# A nanobody against Thoeris protein ThsB

The target is ThsB, a TIR-like domain-containing protein from the bacterial Thoeris antiphage system.

Target sequence: MGLLDFIFGAEKERRKRIFISFAIEDIEYRDYLVRQARKNNSPFDFIDMSAKKAWKQSEWKQKCRTKIKGCDGVIALISKRTYLASGARWEIKCALEEKIPTIGMQIKWNDKGAKPKELKNRKVIRWTWDNISNFIDKI

Starting nanobody: EVQLVESGGGLVQTGDSLRLSCAASGSPFALRKAAWFRQAPGKQRELVARVKGKDDIKYADFAKVRFTISRDTAKQTVYLQMSSLRPEDTAVYYCAVGFNDRLYWGQGTQVTVSS

Structure prediction before any mutation:
């Protein structure tokens, strides 16, 4: 038992699993988020749907729901493209139905996307690591 | 690399209050495991208080009533609010954080409590 374990306890903190919902056109922003999280040694993992495989709509929805159910929270990336991103909006709806903690996050501070109706009763935060950390700590 | 800088120490009178600050840099997640220690001359460094997770807080017995640890993640700062200070509280106070399975220390801030 080392000094760190003596101070804080030996029990390892389980990494939170966070589903990212995003319009496929915003994949570069999802990639930046993931790379920054790794650079910061963040205590969580990001999960999403693979964009590379074509699925029947019912099969896609079932697989998506399974992934969301396995997550501790959902962050929905919001941009001008979110309005027309039916897949991303369905992911948000699914997360709310499954009662998974869900928050929106704007990817551009001066280029607001419309808040989708699925998030009408939820916060939409600005993209900062402080805001992300606060969400992770509450779930 | 995580770095910690303490401030807020000084010379005070018995009964006074003092708030210590510890500013963290290097990661927005540096303060998830944070603690205050103190070391009087000729004595071993001892835990004062630590916080982890959302608000899992523990205090040493001497600190339970008089001291409060808190965090402000927006400022990347952990605090130690000390009240009803006594001469026995005279020590160098150190901030420590656990991050990436390592323990990081600040350089310390001196607190001197006169009679």

Numbering runs sequentially along each chain, without an antibody scheme. All structures and effects here come from computer modelling of the interface, not from measurement.

In the starting design, CDR1 residue Phe29 sits in a pocket formed by the target's Asn40 loop and Trp129 helix, while binder Arg32 forms salt bridges with target Glu13 and Asp137. Binder Lys33, Ala35, Phe37, Arg50, Lys52 and Leu103 surround a hydrophobic helix near the target's N-terminus, bearing Leu3, Ile7 and Phe8. Each candidate is made from the best design so far, the parent, and compared with it. Mutations always refer to the binder.

## The Trp129 pocket and the N-terminal helix

F29L + R32K changes the pocket phenylalanine and the arginine paired with target Glu13 and Asp137. In this variant, the binder's predicted hold on the target is weaker. The model finds no reliable placement. Leucine may fill the pocket less well, or lysine may bridge the acids less well than arginine's broad guanidinium group.

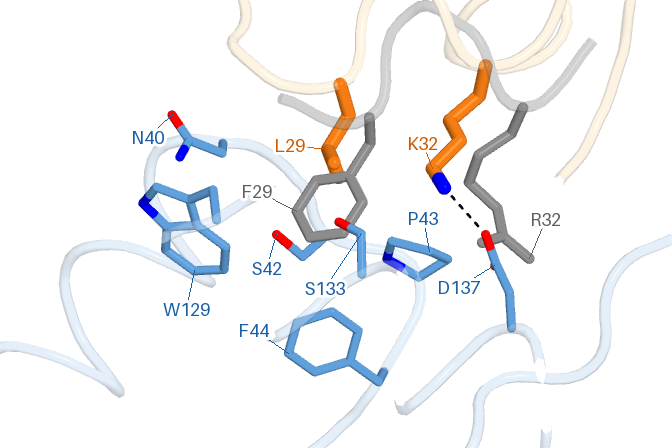
F29L + R32K near target Asn40, Pro43, Trp129 and Asp137, with old side chains gray, new ones orange and target residues blue. Throughout, dashed lines are the polar contacts of just the one model drawn; the discussion ignores those that don't recur across predictions.

S27L + L103W replaces a serine hydrogen-bonded to the target's Asn40 backbone and a leucine resting on target Leu3 and Ile7. In this binder, the pair reduces predicted binding. The pose is uncertain, though a lost hydroxyl and a bulky indole are both plausible costs.

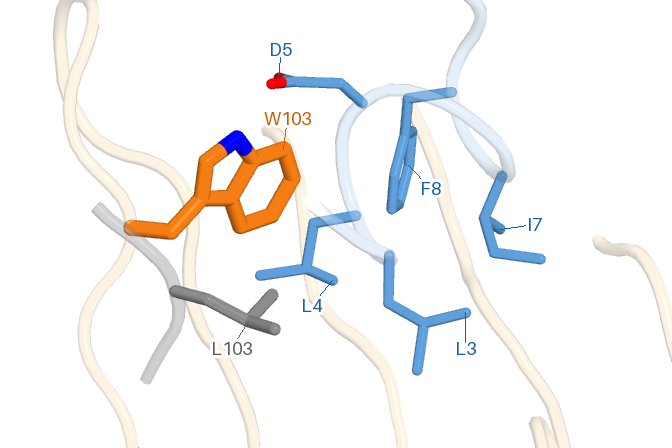
L103W beside target Leu3, Leu4, Ile7 and Phe8.

P28A + K54H + F99L alters a proline against target Asn40 and Trp129, a lysine grazing target Asp137 and a phenylalanine against target Asn41. In a word, the prediction is better. Ala28 keeps the Trp129 contact and hydrogen-bonds to Asn40 through its backbone, perhaps using the amide hydrogen that proline lacks. His54 meets target Lys138, Leu99 lies on target Pro43, and binder Asn100 gains hydrogen bonds to target Arg15 and the Asn41 backbone. The credit cannot be divided, and all three mutations carry forward.

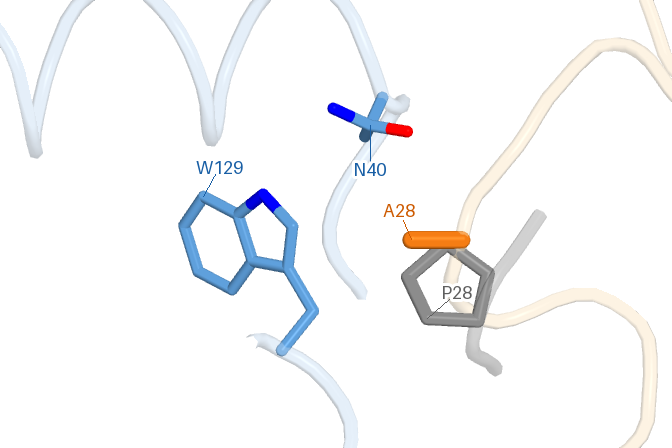
P28A beside target Asn40 and Trp129.

## The rim of the interface

D56N + D101G removes two negative charges, from a CDR2 residue with no lasting target contact and a CDR3 residue that only brushes target Leu4. The pair renders the binder more potent at binding in the model. Neither site gains a contact, but binder Lys33 now forms a salt bridge with target Glu11. Shedding charge may ease the approach to the target's acidic residues, though the contacts do not establish this. Both mutations join the parent.

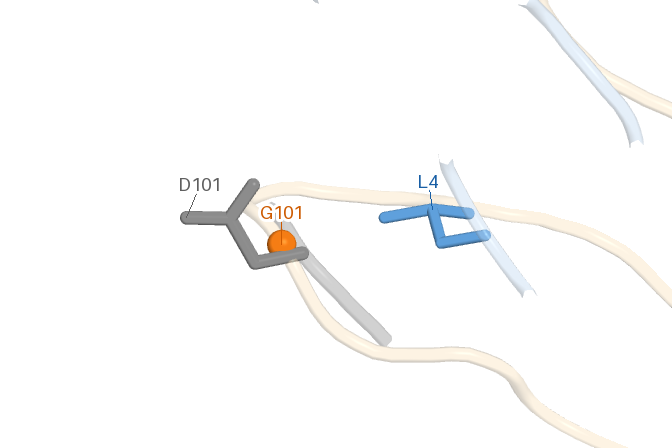
D101G beside target Leu4.

## CDR1 and CDR3 across the target's face

F29H + G98S + L103T changes the pocket phenylalanine, a glycine skimming target Leu4 and Phe8, and the leucine on target Leu3 and Ile7. This variant's computed grip is weaker. His29 stays in the pocket and adds hydrogen bonds to target Ser42 and Ser133, Ser98 touches Phe8, and Thr103 shifts to Leu4. The added bonds may not repay the cost of burying polar groups against largely nonpolar surfaces.

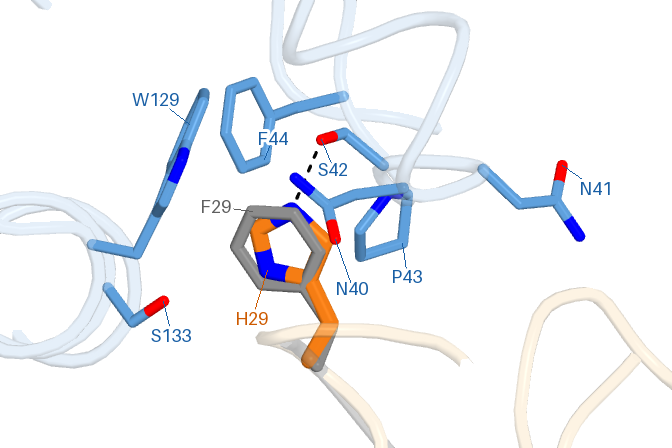
F29H among target Asn40, Ser42, Pro43, Phe44, Trp129 and Ser133.

A28T + K33R + L99Y enlarges the alanine by target Asn40 and Trp129, the lysine on target Phe8 and Glu11, and the leucine on target Pro43. Together they sharply reduce predicted binding. No dependable pose emerges, so crowding at any of these sites is only a guess.

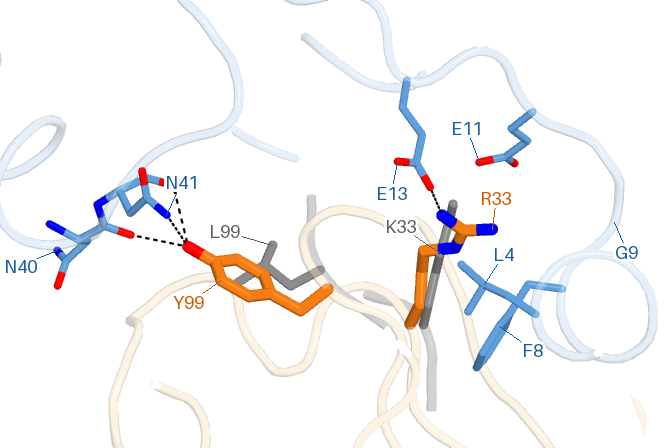
K33R + L99Y near target Phe8, Glu11, Glu13, Asn40 and Asn41.

G26L + R32S + L103A replaces a glycine at the fringe of target Lys39 and Asn40, the arginine on target Pro43 and Asp137, and the leucine on the N-terminal helix. The computed verdict is far worse, with no settled placement. Serine cannot preserve the Asp137 salt bridge, which is one possible cause.

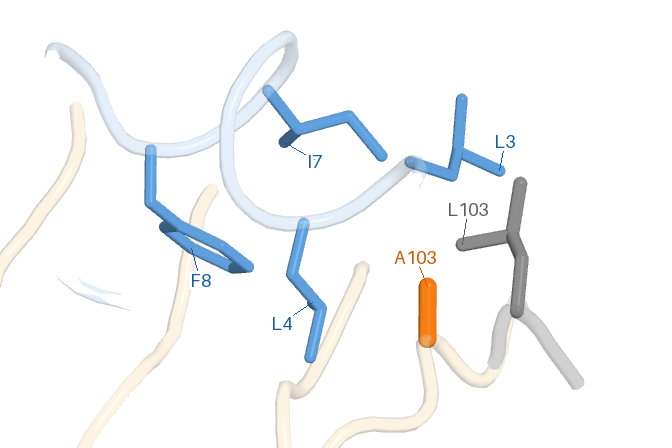
L103A beside target Leu3, Leu4, Ile7 and Phe8.

S27N + K52E + N100D changes the serine bonded to target Asn40, a lysine that lies on target Phe8 and bonds to its backbone, and the asparagine bonded to target Arg15, Asn41 and Ser42. These render the binder much less potent in the prediction, and its position is unresolved. Glu52 and Asp100 both give up side-chain donors that could serve backbone carbonyls, and both add negative charge.

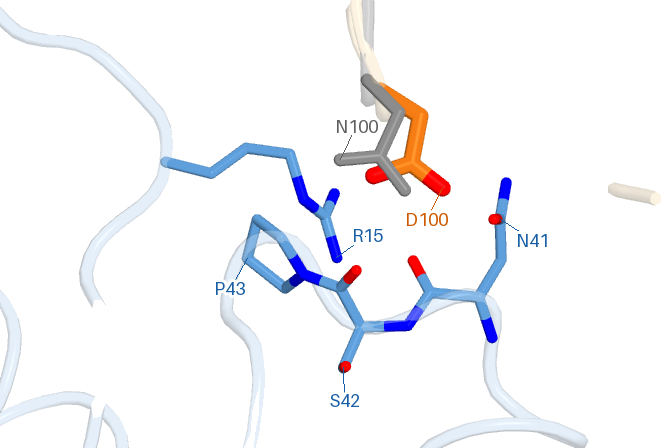
N100D, overlaid on the parent's pose, near target Arg15, Asn41, Ser42 and Pro43.

G26R + A28S + K33L alters the fringe glycine, the alanine against target Trp129 and the lysine paired with target Glu11. The variant's modelled hold is far weaker, without a trustworthy pose. Leucine might still cover target Phe8, but it cannot form the salt bridge, and the other two mutations may also contribute.

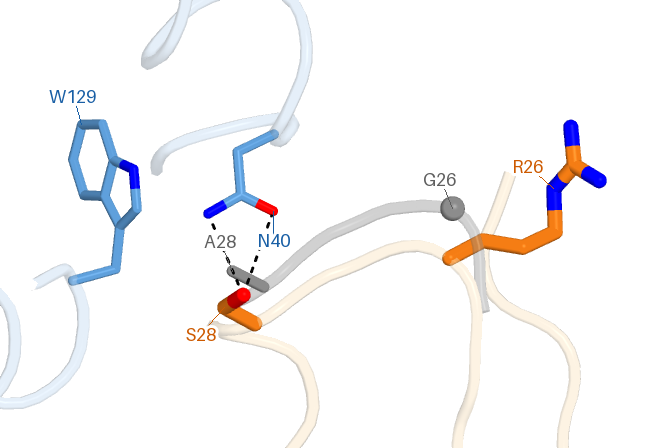
A28S + G26R near target Asn40 and Trp129.

## Around Ile7 and Phe8

K33L + R50M + N100F puts hydrophobic residues in place of the lysine at target Glu11, the arginine that covers target Ile7 and Phe8 and bonds to the Ile7 backbone, and the asparagine at target Arg15 and Asn41. The combination greatly reduces expected binding. The model cannot place it with confidence, perhaps because the polar partners of these side chains go unsatisfied.

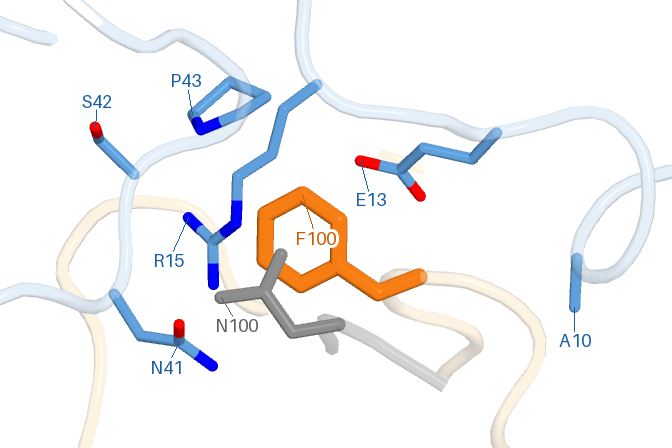
N100F near target Glu13, Arg15, Asn41, Ser42 and Pro43.

K33R + L103F enlarges the lysine on target Phe8 and Glu11 and the leucine on target Leu3 and Ile7. Summed up in a word, the prediction is worse. Arg33 keeps Phe8 but switches its salt bridge to target Glu13. Phe103 touches Leu3, Leu4 and Phe8 while leaving Ile7, and binder Ala35 loses Phe8. The larger side chains may seat the helix less snugly.

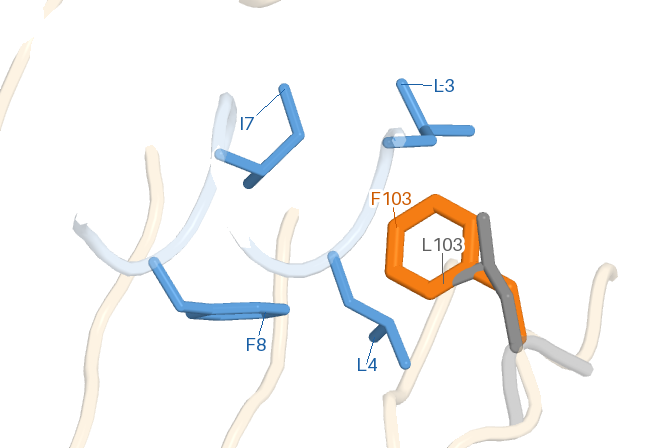
L103F against target Leu3, Leu4, Ile7 and Phe8.

S27I + A35R replaces the serine bonded to target Asn40 and a small alanine touching target Phe8. The pair leaves the binder far less potent at binding in the model, with no credible pose. Isoleucine lacks the hydroxyl, and arginine probably struggles to fit its length and charge beneath the helix.

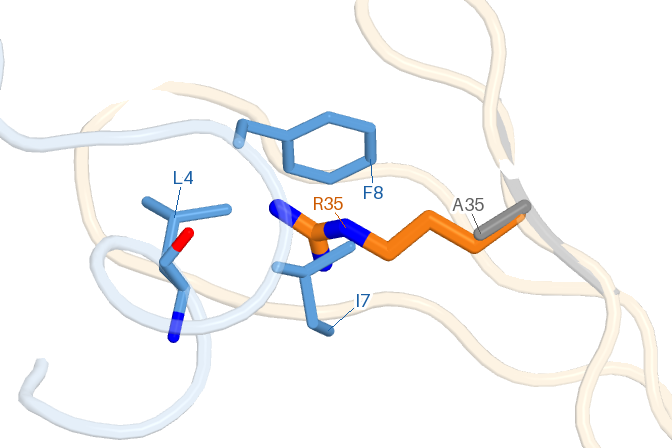
A35R, overlaid on the parent's pose, near target Leu4, Ile7 and Phe8.

R50T + G101S + L103S changes the arginine on target Ile7 and Phe8, the glycine near target Leu4, and the leucine on target Leu3 and Ile7. This variant's predicted hold is about unchanged, and the parent stays. Thr50 touches Phe8, Ser103 touches Leu4, and Ser101 has no lasting contact. In the binder's framework, Phe37 picks up Leu3 and Leu4, and Leu47 picks up Ile7. This repacking may compensate, suggesting that neither Arg50 nor Leu103 is indispensable.

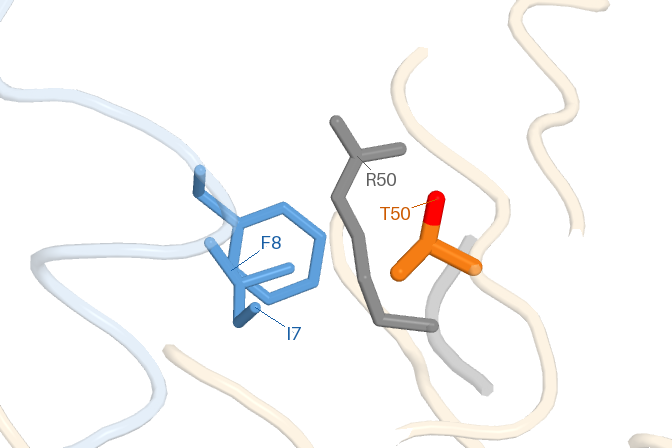
R50T beside target Ile7 and Phe8.

## From the pocket to Asp137

F29Y + G98L + N100G alters the pocket phenylalanine, the glycine near target Leu4 and Phe8, and the asparagine bonded to target Arg15 and the Asn41 loop. In this binder, the trio cuts computed binding steeply and leaves the pose in doubt. Tyrosine and leucine may overfill their sites, while glycine removes the amide side chain altogether.

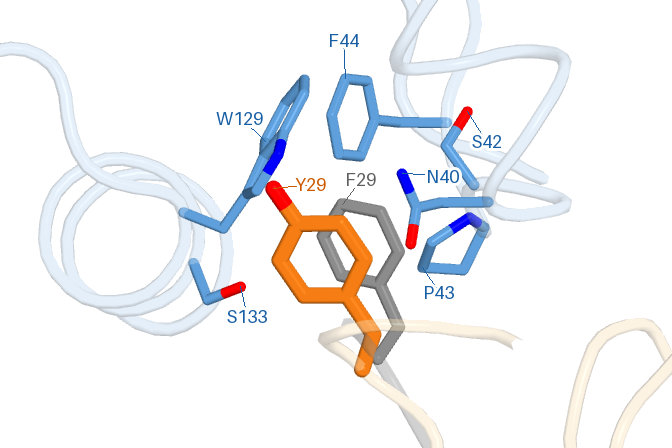
F29Y, overlaid on the parent's pose, among target Asn40, Pro43, Phe44, Trp129 and Ser133.

K52F + G98A changes the lysine on target Phe8 and its backbone, along with the same glycine. The modelled result, in brief, is far better. Phe52 lies against target Asp137 instead, and Ala98 rests on Phe8. Binder Arg32 gains packing against target Phe44 and Asp137, and His54 bonds to the target's Asp130 backbone. A methyl at 98 may fill a small gap without serine's polarity or leucine's bulk, while the new ring may brace the Asp137 region. Neither mutation is tested alone, and both carry forward.

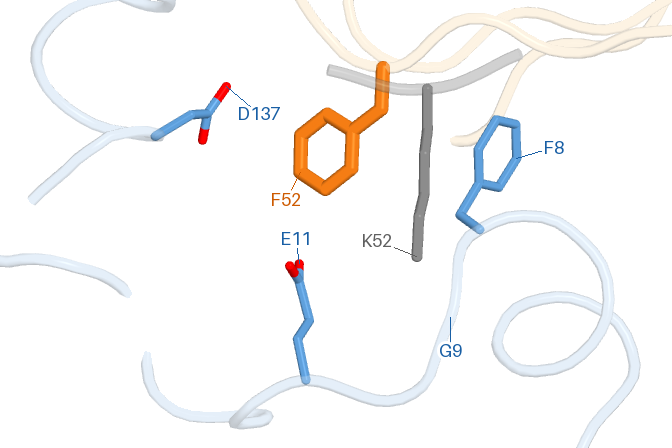
K52F near target Phe8, Gly9, Glu11 and Asp137.

F52P + D55G + L103Q replaces that ring on target Asp137, an aspartate salt-bridged to target Lys138, and the leucine now covering target Leu3, Leu4 and Ile7. These render the binder much less potent in the prediction. Pro52 merely grazes target Phe8, Gly55 loses the salt bridge, and binder Arg32 loses its packing on target Phe44 and Asp137. Gln103 touches target Gly2 and Leu4 and bonds to Asp5, which apparently cannot offset the losses around CDR2.

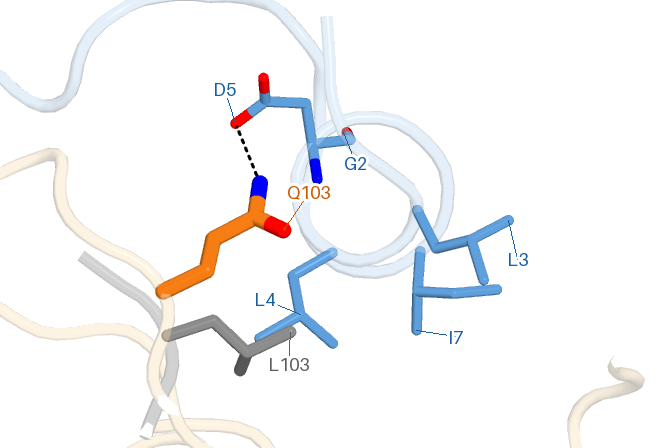
L103Q near target Gly2, Leu3, Leu4, Asp5 and Ile7.

## CDR1 and the Asn40 loop

A28T + F29Y + G101D changes the neighboring residues against target Asn40 and Trp129, plus the glycine near target Leu4. The variant's expected hold is far weaker, and no convincing pose appears. Extra bulk and hydroxyls may disturb the pocket, and Asp101 restores a charge removed earlier.

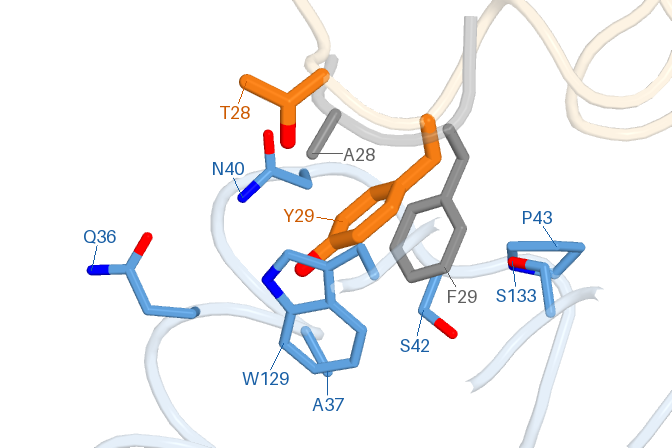
F29Y + A28T, overlaid on the parent's pose, near target Ala37, Asn40, Pro43 and Trp129.

F29I + L99H replaces the pocket phenylalanine and the leucine on target Pro43. The pair strongly reduces predicted binding, leaving the placement unclear. Branched isoleucine may be a poor substitute for a flat ring, and histidine may suit the proline surface less well than leucine.

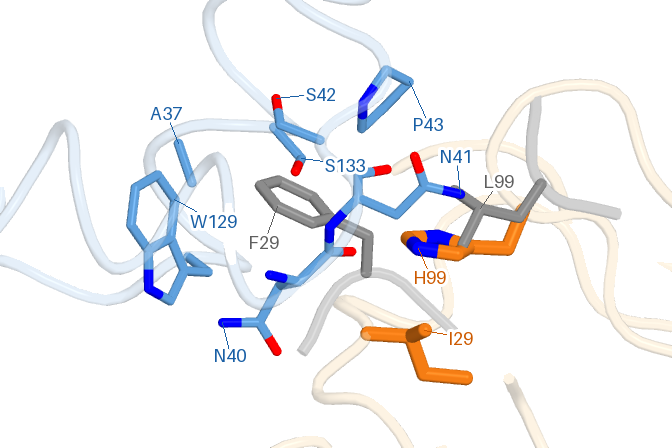
F29I + L99H, overlaid on the parent's pose, near target Asn40, Asn41, Pro43 and Trp129.

## What this target wants

The best design is the K52F + G98A candidate, carrying P28A + K52F + K54H + D56N + G98A + F99L + D101G in all. Its interface is confidently modelled, and its predicted binding is far better than at the start.

Final nanobody: EVQLVESGGGLVQTGDSLRLSCAASGSAFALRKAAWFRQAPGKQRELVARVFGHDNIKYADFAKVRFTISRDTAKQTVYLQMSSLRPEDTAVYYCAVALNGRLYWGQGTQVTVSS

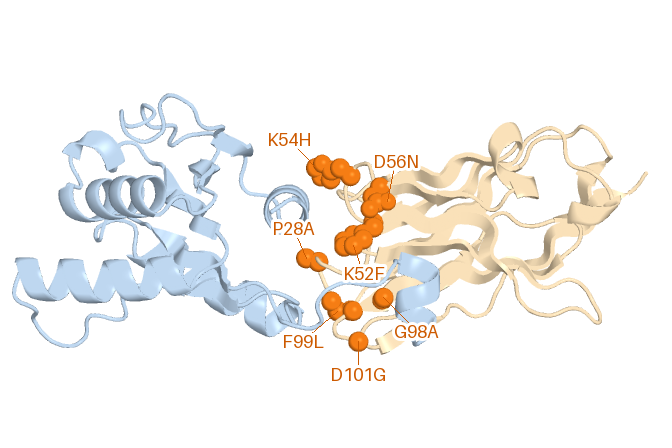
The final complex, with the target pale blue, the binder pale orange and side chains that differ from the start as orange spheres.

Because mutations come in groups, single-position preferences are inferences. In CDR1, the predictions favor phenylalanine at 29 for the target pocket of Asn40, Ser42, Pro43, Phe44 and Trp129, since every candidate replacing it falls behind. They favor small neighbors, Ser27 and Ala28, both bonding to target Asn40, and the positive side chains of Arg32 and Lys33 for target Asp137 and Glu11.

In CDR2, they favor Phe52 against target Asp137, His54 bonding to target Asp130, and Asp55 paired with target Lys138. In CDR3, they favor Leu99 on target Pro43 and the neutral amide of Asn100 at target Arg15 and Asn41. The target's N-terminal helix is best served by a compact Ala98 on Phe8, supported by binder Phe37, Arg50 and Leu103, although the last two can give way to small polar residues when framework contacts take over.

The predictions disfavor candidates that add bulk at binder positions 26 to 28 or 35, put leucine at 98 or an aromatic ring at 103, strip the charge from 32 or 33, or place acids at 52, 100 or 101.